A minibinder against a DUF4440 domain-containing protein

The target is a DUF4440 domain-containing protein from Erythrobacteraceae.

Target sequence: MADIQDRIEVLENRLMRAWLHQSAGEIRNLVQADCLMMFGTAPPVLLDRPSFIAGLERGLRCDAFRFHEVTARAYGKTAWFTGHAELDLAIGARRWTGNFLITDMWRKGTVRRRWKLAERSIAMAENNSQLSDAILALQLWR

Starting binder: MKRRRADREFLRGFLEAARLHLEAARNPESYAKIIRFYERLARNPDLPREFRRVARRLARIFRRALREFLRRR

Computed backbone of the complex, before any changes:
């Protein structure tokens, strides 16, 4: 149990560093192709992996992150993570800094047997409709 | 091991996330992506039976919501 929490925490930090460094390749390594990323803004907005990756080119950035108060649980090849995180998010010239709650589901693949993110939820402590609109503009689907 | 208490905590968070998914579903493809997610959870043998049951019910709820969304056109 402690080993799996340590492993998931390493993966969580890798994922946030991949966002910080805007590495589409590392995002593809860590995130399932059909992963849903829910931003719990007002109103909530979904991105999929293609939208998130394309968003990196459109200035979707995380310029800083720090996790605190993290917890992870595993059920076989599925693991859940919850962590409070101070994030410095930006979309283009707009910036949002503060405390967020990240809740992630990871799954271990059957072929390569690697953990990949299957679902992410990033909730703000405060409502932010401007962030919601900016994230919605990154959706590639209708 | 206190897995039962922790399981209930994650189940509660799971249901709260479902509320956010419903609010975020604003077009047919968003509904489809959410339905697929819950259907995969319902088929995941690693998860406790209660999680799978809830995921199955949520998938049905989102399918009905999608049908109602399409009917309003």
């Amino acid at each position: 149990m402690a080993d799996i929490q340590d492993r998931i925490e390493v993966l969580e930090n890798r994922l946030m560093r991949a966002w910080l460094h805007q590495s589409a390749g590392e995002i593809r390594n860590l995130v399932q192709a059909d992963c849903l990323m829910m931003f719990g803004t007002a109103p909530p907005v979904l991105l999929d992996r293609p939208s998130f990756i394309a968003g990196l080119e459109r200035g979707l950035r995380c310029d800083a992150f720090r996790f605190h108060e993290v917890t992870a649980r595993a059920y076989g090849k599925t693991a859940w993570f919850t962590g409070h995180a101070e994030l410095d998010l930006a979309i283009g010239a707009r910036r949002w800094t503060g405390n967020f709650l990240i809740t992630d589901m990871w799954r271990k693949g059957t072929v390569r047997r690697r953990w990949k993110l299957a679902e992410r939820s990033i909730a703000m402590a405060e409502n932010n409709s401007q962030l919601s609109d900016a994230i919605l503009a990154l959706q590639l689907w209708r | 091991m206190k897995r039962r208490r922790a399981d209930r905590e994650f189940l509660r968070g799971f249901l709260e996330a479902a509320r956010l998914h419903l609010e975020a579903a604003r077009n047919p493809e968003s509904y489809a992506k959410i339905i697929r997610f819950y259907e995969r959870l319902a088929r995941n043998p690693d998860l406790p039976r209660e999680f799978r049951r809830v995921a199955r019910r949520l998938a049905r709820i989102f399918r009905r919501a999608l049908r109602e969304f399409l009917r309003r056109r």

All structures and binding effects described here are computed, and none has been measured.

The first round makes D7E+F10Y+E23D in the binder, and computed binding drops sharply. In the starting design, D7 forms a salt bridge with target R73 and a hydrogen bond to target Y75, F10 rests on target R73 and W80, and E23 touches target P44. The variant has no reliable pose, so even these conservative changes are not tolerated together. The starting design remains the current lead.

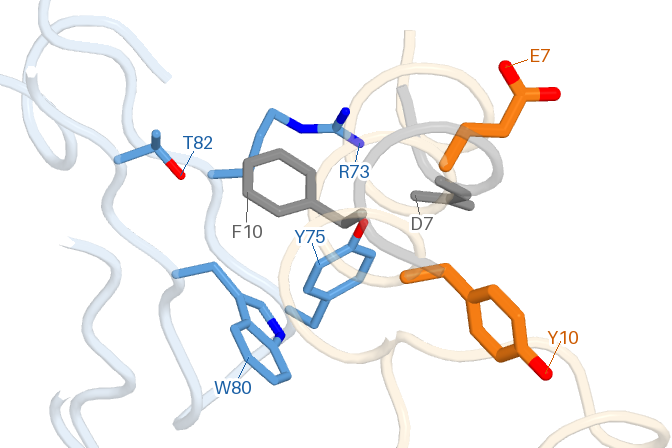
F10Y and D7E superimposed on the earlier pose near target R73, Y75 and W80, with old side chains gray, new ones orange and target residues blue. Only one of the repeated predictions is pictured each time, with dashes for its possible hydrogen bonds; the text follows the consensus of the predictions, so the two can differ.

In round 2, A17N+R40E is predicted to boost binding greatly and becomes the current lead. On the binder's first helix, A17 had no stable contact, whereas N17 hydrogen-bonds to target E119. On the second helix, the charge reversal trades a salt bridge with target D34 for one with target R107, although E40 now lies near the like charge of D34. Either new polar contact could account for the gain.

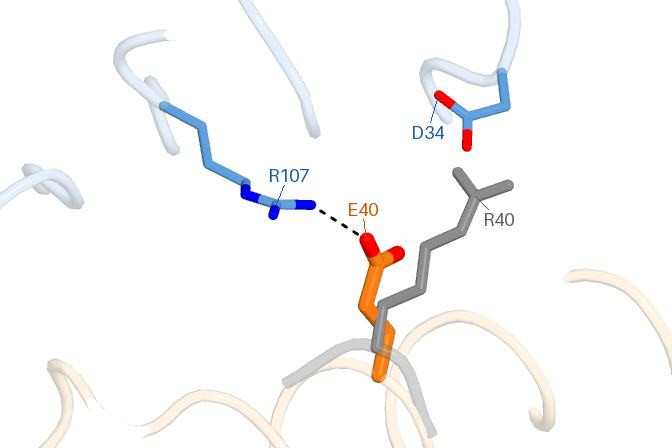
R40E beside target D34 and R107.

Round 3, K33R+F37A+D46E, ranks much worse. Binder F37 had covered target L36, M105 and E119, and K33 had paired with target D48. The binder now shifts, bringing A37 to target M38 and P44, R33 to the backbone of target M124, and E46 into a salt bridge with target R142. These contacts apparently cannot replace the original fit.

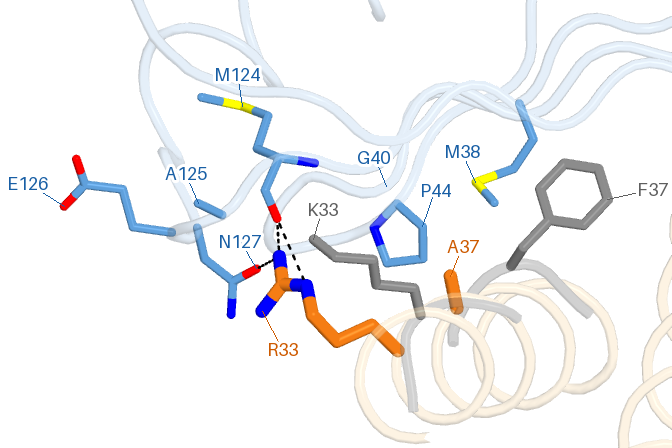
K33R and F37A in superimposed designs, with target M38, P44 and M124.

With F10E+A24Y in round 4, computed binding falls steeply and no dependable pose emerges. Binder F10 had lain across target T71, A72, R73 and W80, a surface that glutamate would cover poorly. Binder A24 had fitted against target P44 and L46, where tyrosine may be too large.

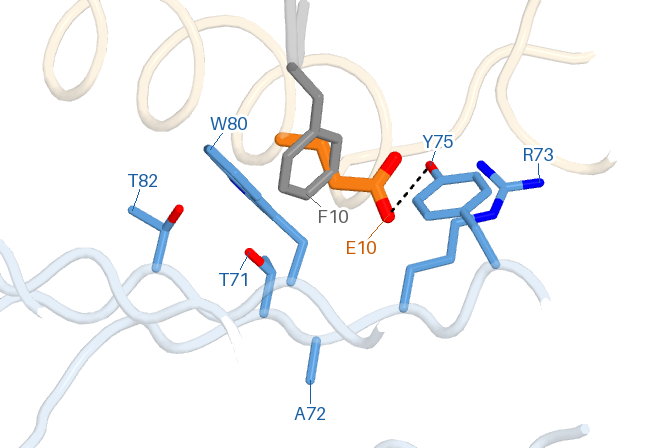
F10E with target T71, A72, R73 and W80.

Round 5 tries R3F+F51Q, which is predicted to diminish binding greatly and leaves the pose uncertain. Removing binder R3 should relieve repulsion from target R73. However, F51 on the third helix had touched target Y75 and W80, and polar glutamine may be a poor partner for those rings.

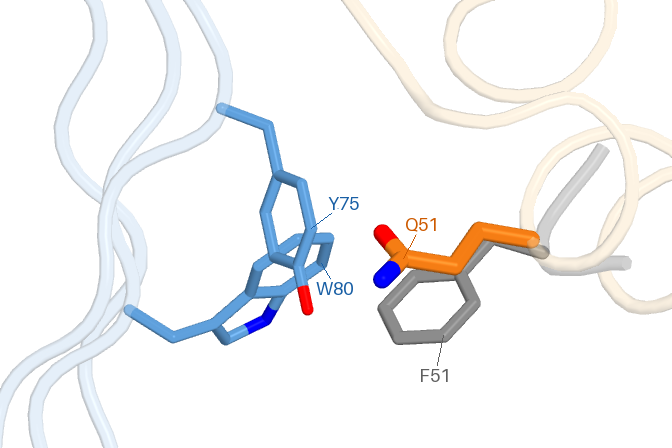
F51Q superimposed on the earlier pose, with target Y75 and W80.

H21F+F37I+P48R, in round 6, ranks far below the current lead. Binder H21 had touched target M38 and hydrogen-bonded to target E119, a bond phenylalanine cannot make. The variant also gives up the F37 ring and the loop proline that rested on target Y75. Without a trustworthy pose, these effects cannot be separated.

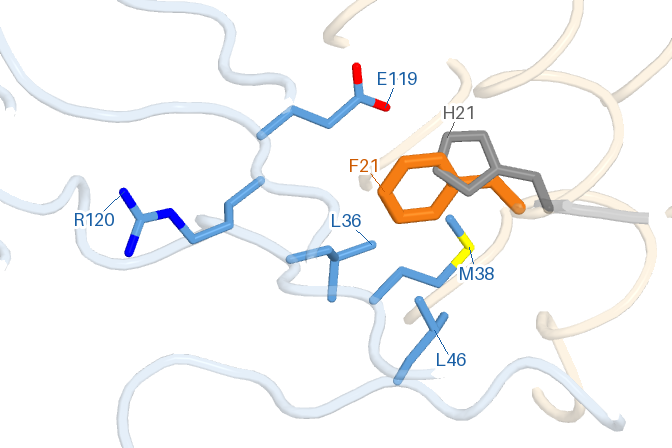
H21F with target L36, M38 and E119.

Round 7 brings A6I+G13L+Y31F, and computed binding goes up, making this the current lead. Binder I6 keeps alanine's contact with target R73, L13 reaches target T82 where glycine had no stable contact, and position 31 still makes no steady contact. Binder F10 extends to target F81 and T82, while the hydrogen bond from N17 to target E119 disappears. Fuller nonpolar packing is a plausible cause, and leucine also favors a helix more than glycine does.

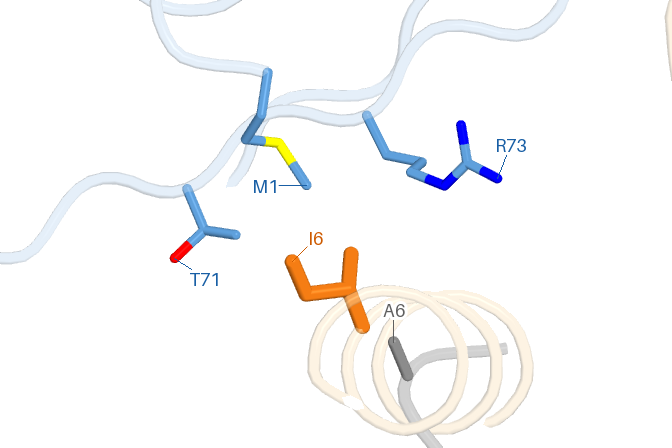
A6I with target M1, T71 and R73.

In round 8, F14Y+N17I+L20F leaves predicted binding about level, so the current lead stands. Binder Y14 keeps target W80 and adds target T103, M105 and a hydrogen bond to E119. Binder I17 settles against target T103 and S121, and F20 takes over leucine's place on target M38 and P44. These gains may be offset as binder K33 and F37 lose target L36.

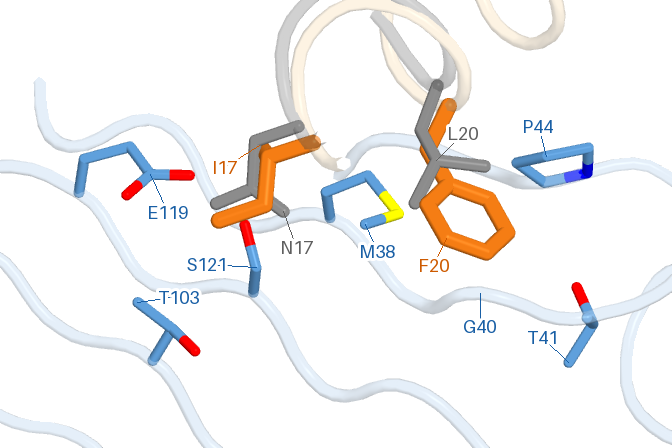
L20F and N17I with target M38, P44, T103 and S121.

F10R+L13F+P48Q sends computed binding far down in round 9. The pose moves, binder R10 holds none of the broad patch that F10 covered, F13 only grazes target T103, and Q48 loses target Y75. As in earlier rounds, replacing F10 accompanies a large loss, suggesting that its ring anchors the first helix.

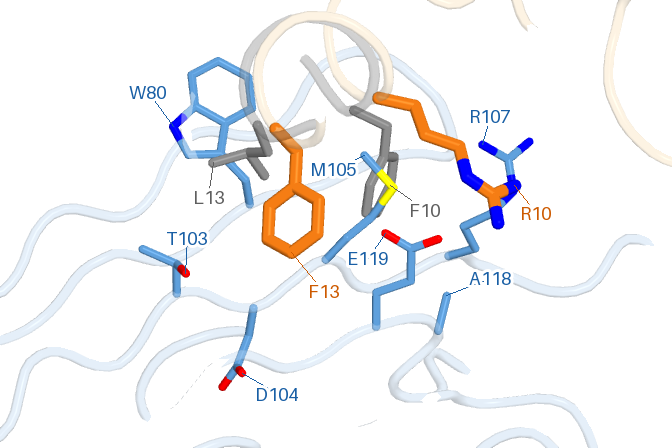
F10R and L13F in superimposed designs, with target W80, T103 and M105.

Round 10, L20V+K33I, ranks much worse and yields no reliable pose. Valine has less reach than binder L20 toward target M38 and P44. Isoleucine cannot reproduce the salt bridge from binder K33 to target D48, and both new residues are beta-branched, which helices tend to disfavor.

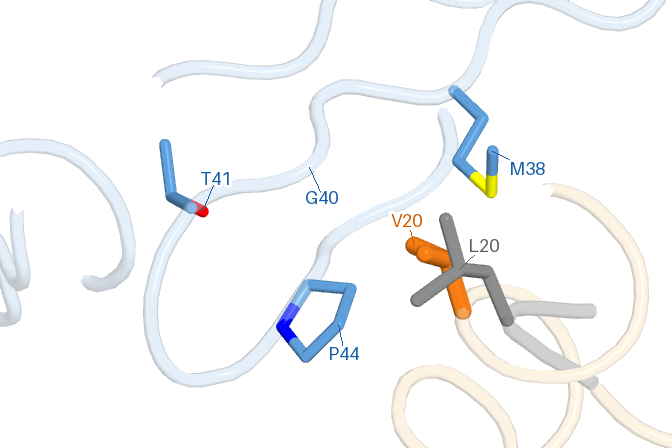
L20V with target M38, G40 and P44.

In round 11, E29R+P48S is predicted to diminish binding sharply. Binder R29 still touches target W141, and S48 still touches target Y75. Farther away, binder I6 loses target R73 and F10 loses target T71, but other contacts form, so the interface does not readily explain a loss this large.

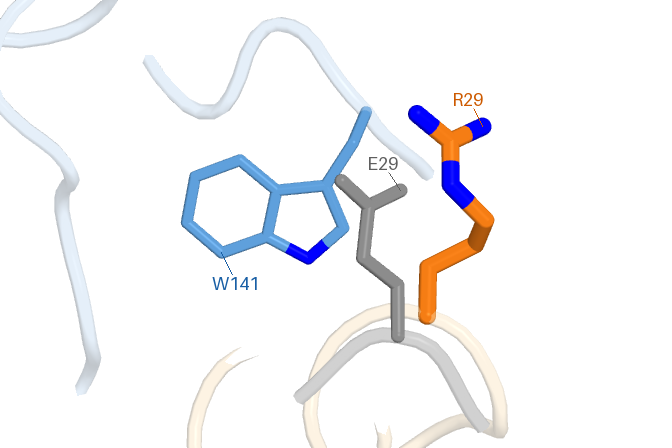
E29R beside target W141.

Computed binding also plunges with E29I+D46L+F51M in round 12. Binder I29 stays on target W141, and the leucine at 46 keeps a backbone hydrogen bond to target K77 but exchanges target Y75 and G76 for G109 and T110. Binder M51 only brushes target T78. With I6 losing target R73 and F10 losing target F81, the first helix may be less well seated.

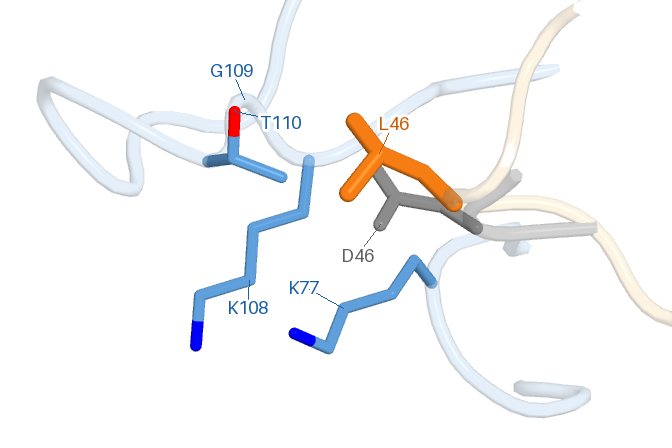
D46L in superimposed designs, with target K77, G109 and T110.

Round 13 introduces A24D+R26L and ranks far worse, with no credible pose. Binder R26 had only skimmed target P43, while A24 sat against target P44 and L46. Both tyrosine and aspartate at 24 have now accompanied large losses, consistent with a tight, nonpolar site.

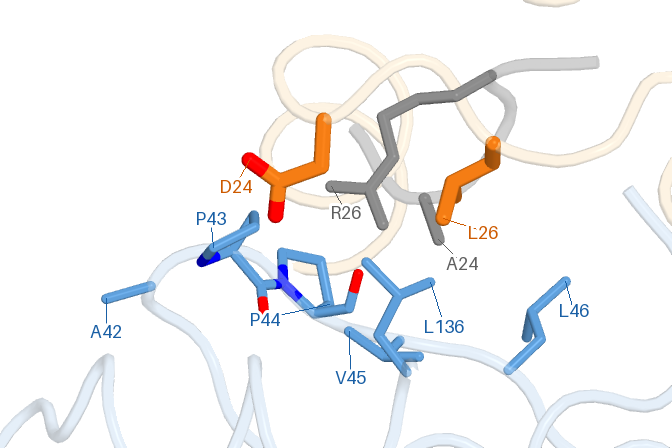
A24D and R26L superimposed on the earlier pose, with target P43, P44 and L46.

F14M+N44A, in round 14, makes little difference to computed binding and is not carried forward. Binder M14 makes only glancing contact with target W80, where phenylalanine had packed, and A44 gives up asparagine's hydrogen bond to target T78. Neither contact seems essential, though binder F51 regaining target Y75 may compensate.

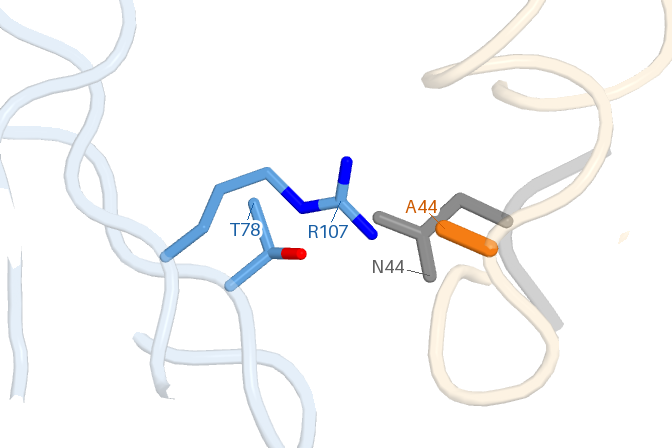
N44A with target T78 and R107.

Round 15, N17Q+F37V, ranks about even with the current lead, which is kept. The longer Q17 of the binder lies against target M38 and S121, which asparagine only grazed. Binder V37 retains target L36 and E119 but loses M105. An aromatic ring at 37 is therefore not required, at least alongside Q17.

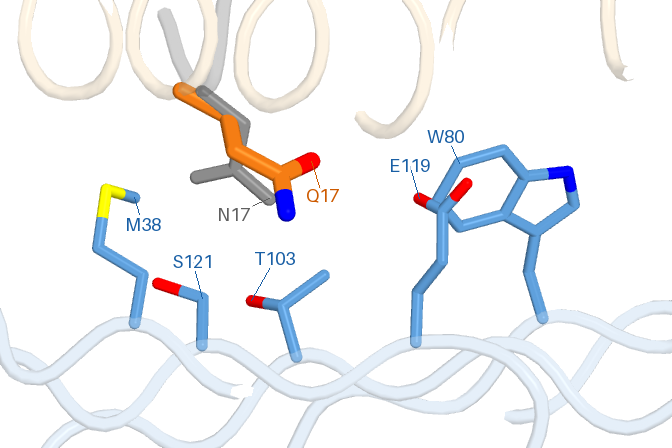
N17Q with target M38, E119 and S121.

In round 16, R3Y+L47I leaves computed binding essentially unchanged and is set aside. Binder Y3 removes a like charge near target R73 but makes no stable contact, and I47 keeps target T78 while losing Y75. The effects may be small or may cancel.

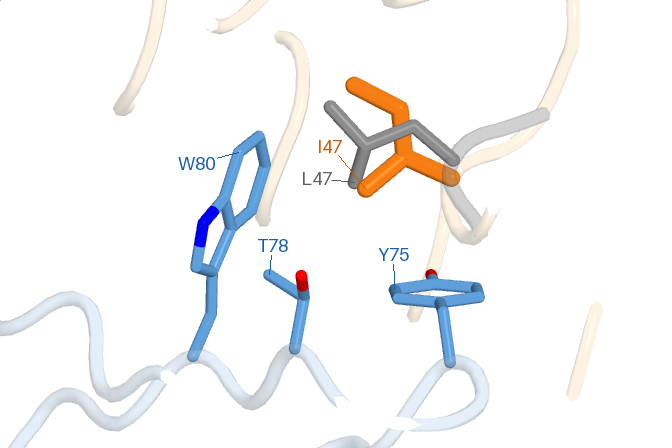
L47I with target Y75, T78 and W80.

With F14A+L20I+L47M in round 17, computed binding goes down by a wide margin. The binder shifts, and although A14 still meets target W80 and M47 meets target Y75, I20 loses target M38 and P44. Binder D7 also loses its hydrogen bond to target Y75. As with valine earlier, beta-branching at 20 may be unsuitable, though the smaller side chain at 14 could contribute.

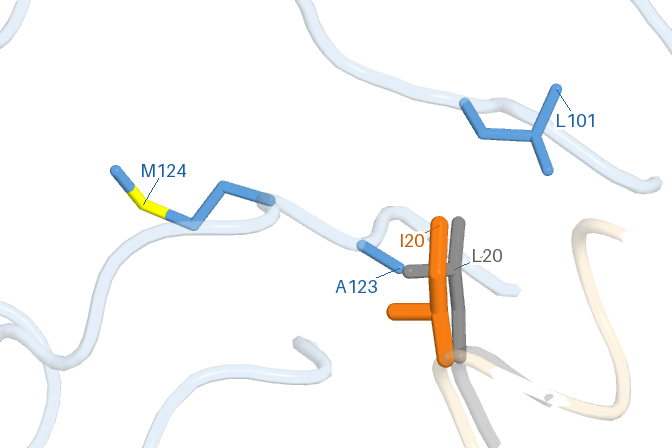
L20I in superimposed designs, with target L101, A123 and M124.

Round 18, E29W+F37I, ranks worse. Binder W29 remains on target W141, but I37 keeps only target L36, losing M105 and E119. The hydrogen bond from binder N27 to target W141 and the salt bridge from K33 to target D48 also break. Since valine was tolerated at 37, the change at 29 is a reasonable suspect, though unproven.

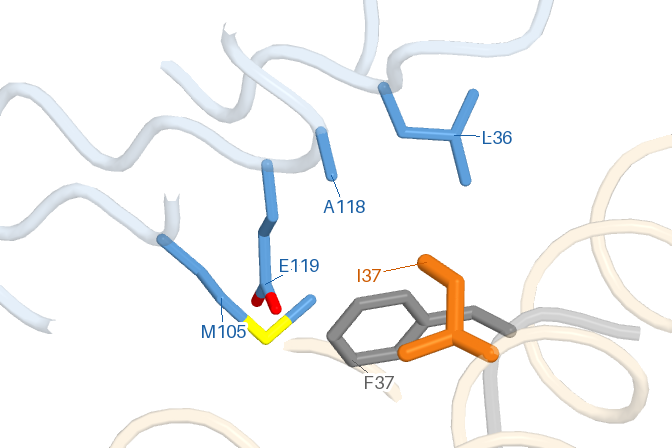
F37I with target L36, M105 and E119.

In round 19, R3W+L20R is predicted to boost binding and becomes the current lead. Binder R20 preserves leucine's packing on target M38 and P44 and adds hydrogen bonds to target S121 and the backbone of G40. Arginine seems to suit this site by combining a long hydrocarbon stem with a polar tip. Binder W3 makes no stable contact, and although it removes a positive charge near target R73, binder R4 now approaches that residue.

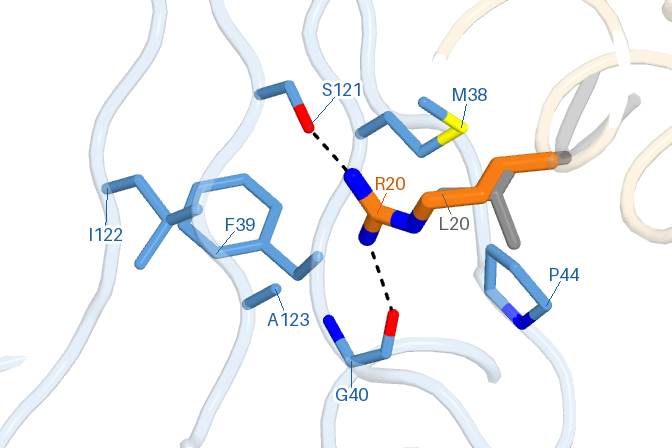
L20R with target M38, G40, P44 and S121.

That design is the best overall. It carries R3W+A6I+G13L+A17N+L20R+Y31F+R40E, has a confidently modelled interface and ranks far better than the start.

Final binder: MKWRRIDREFLRLFLENARRHLEAARNPESFAKIIRFYEELARNPDLPREFRRVARRLARIFRRALREFLRRR

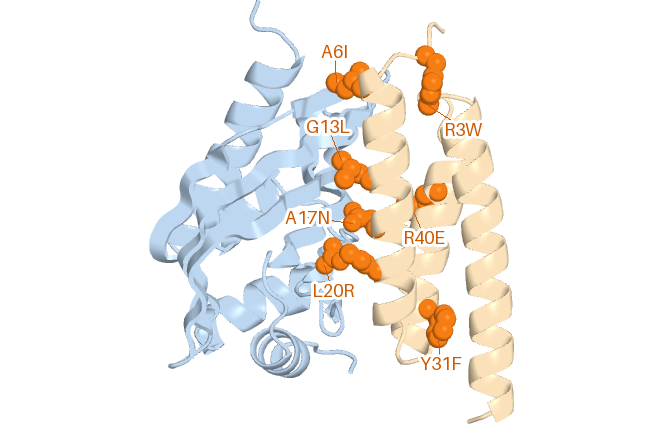
The final complex, with the target pale blue, the binder pale orange and the side chains that differ from the start as orange spheres.

Because substitutions always came in groups, the preferences at single positions are inferences. The predictions favor a first helix that lays nonpolar side chains across the target's strands, with binder F10 on the patch around target R73, W80 and T82, flanked by I6 and L13, and binder D7 pairing with target R73 and Y75. Farther along, they favor arginine at binder position 20 to combine packing with hydrogen bonds, H21 against target M38, and a small alanine at 24 against target P44 and L46.

On the second helix, they favor binder E29 beside target W141, K33 paired with target D48, and a nonpolar residue at 37 over target L36. Binder N17 and E40 arrived with the largest gain, although in the final model N17 bonds to target S121 and E40 no longer bridges to target R107. Beyond that helix, binder D46 beside target K77, and P48 and F51 against target Y75, are best retained.

Binder positions 3, 14, 17, 44 and 47 allow some variation. The predictions argue against replacing binder F10, E29, K33 or P48, against beta-branched residues at 20, against bulk or charge at 24, and against changes that pull the first helix away from target R73.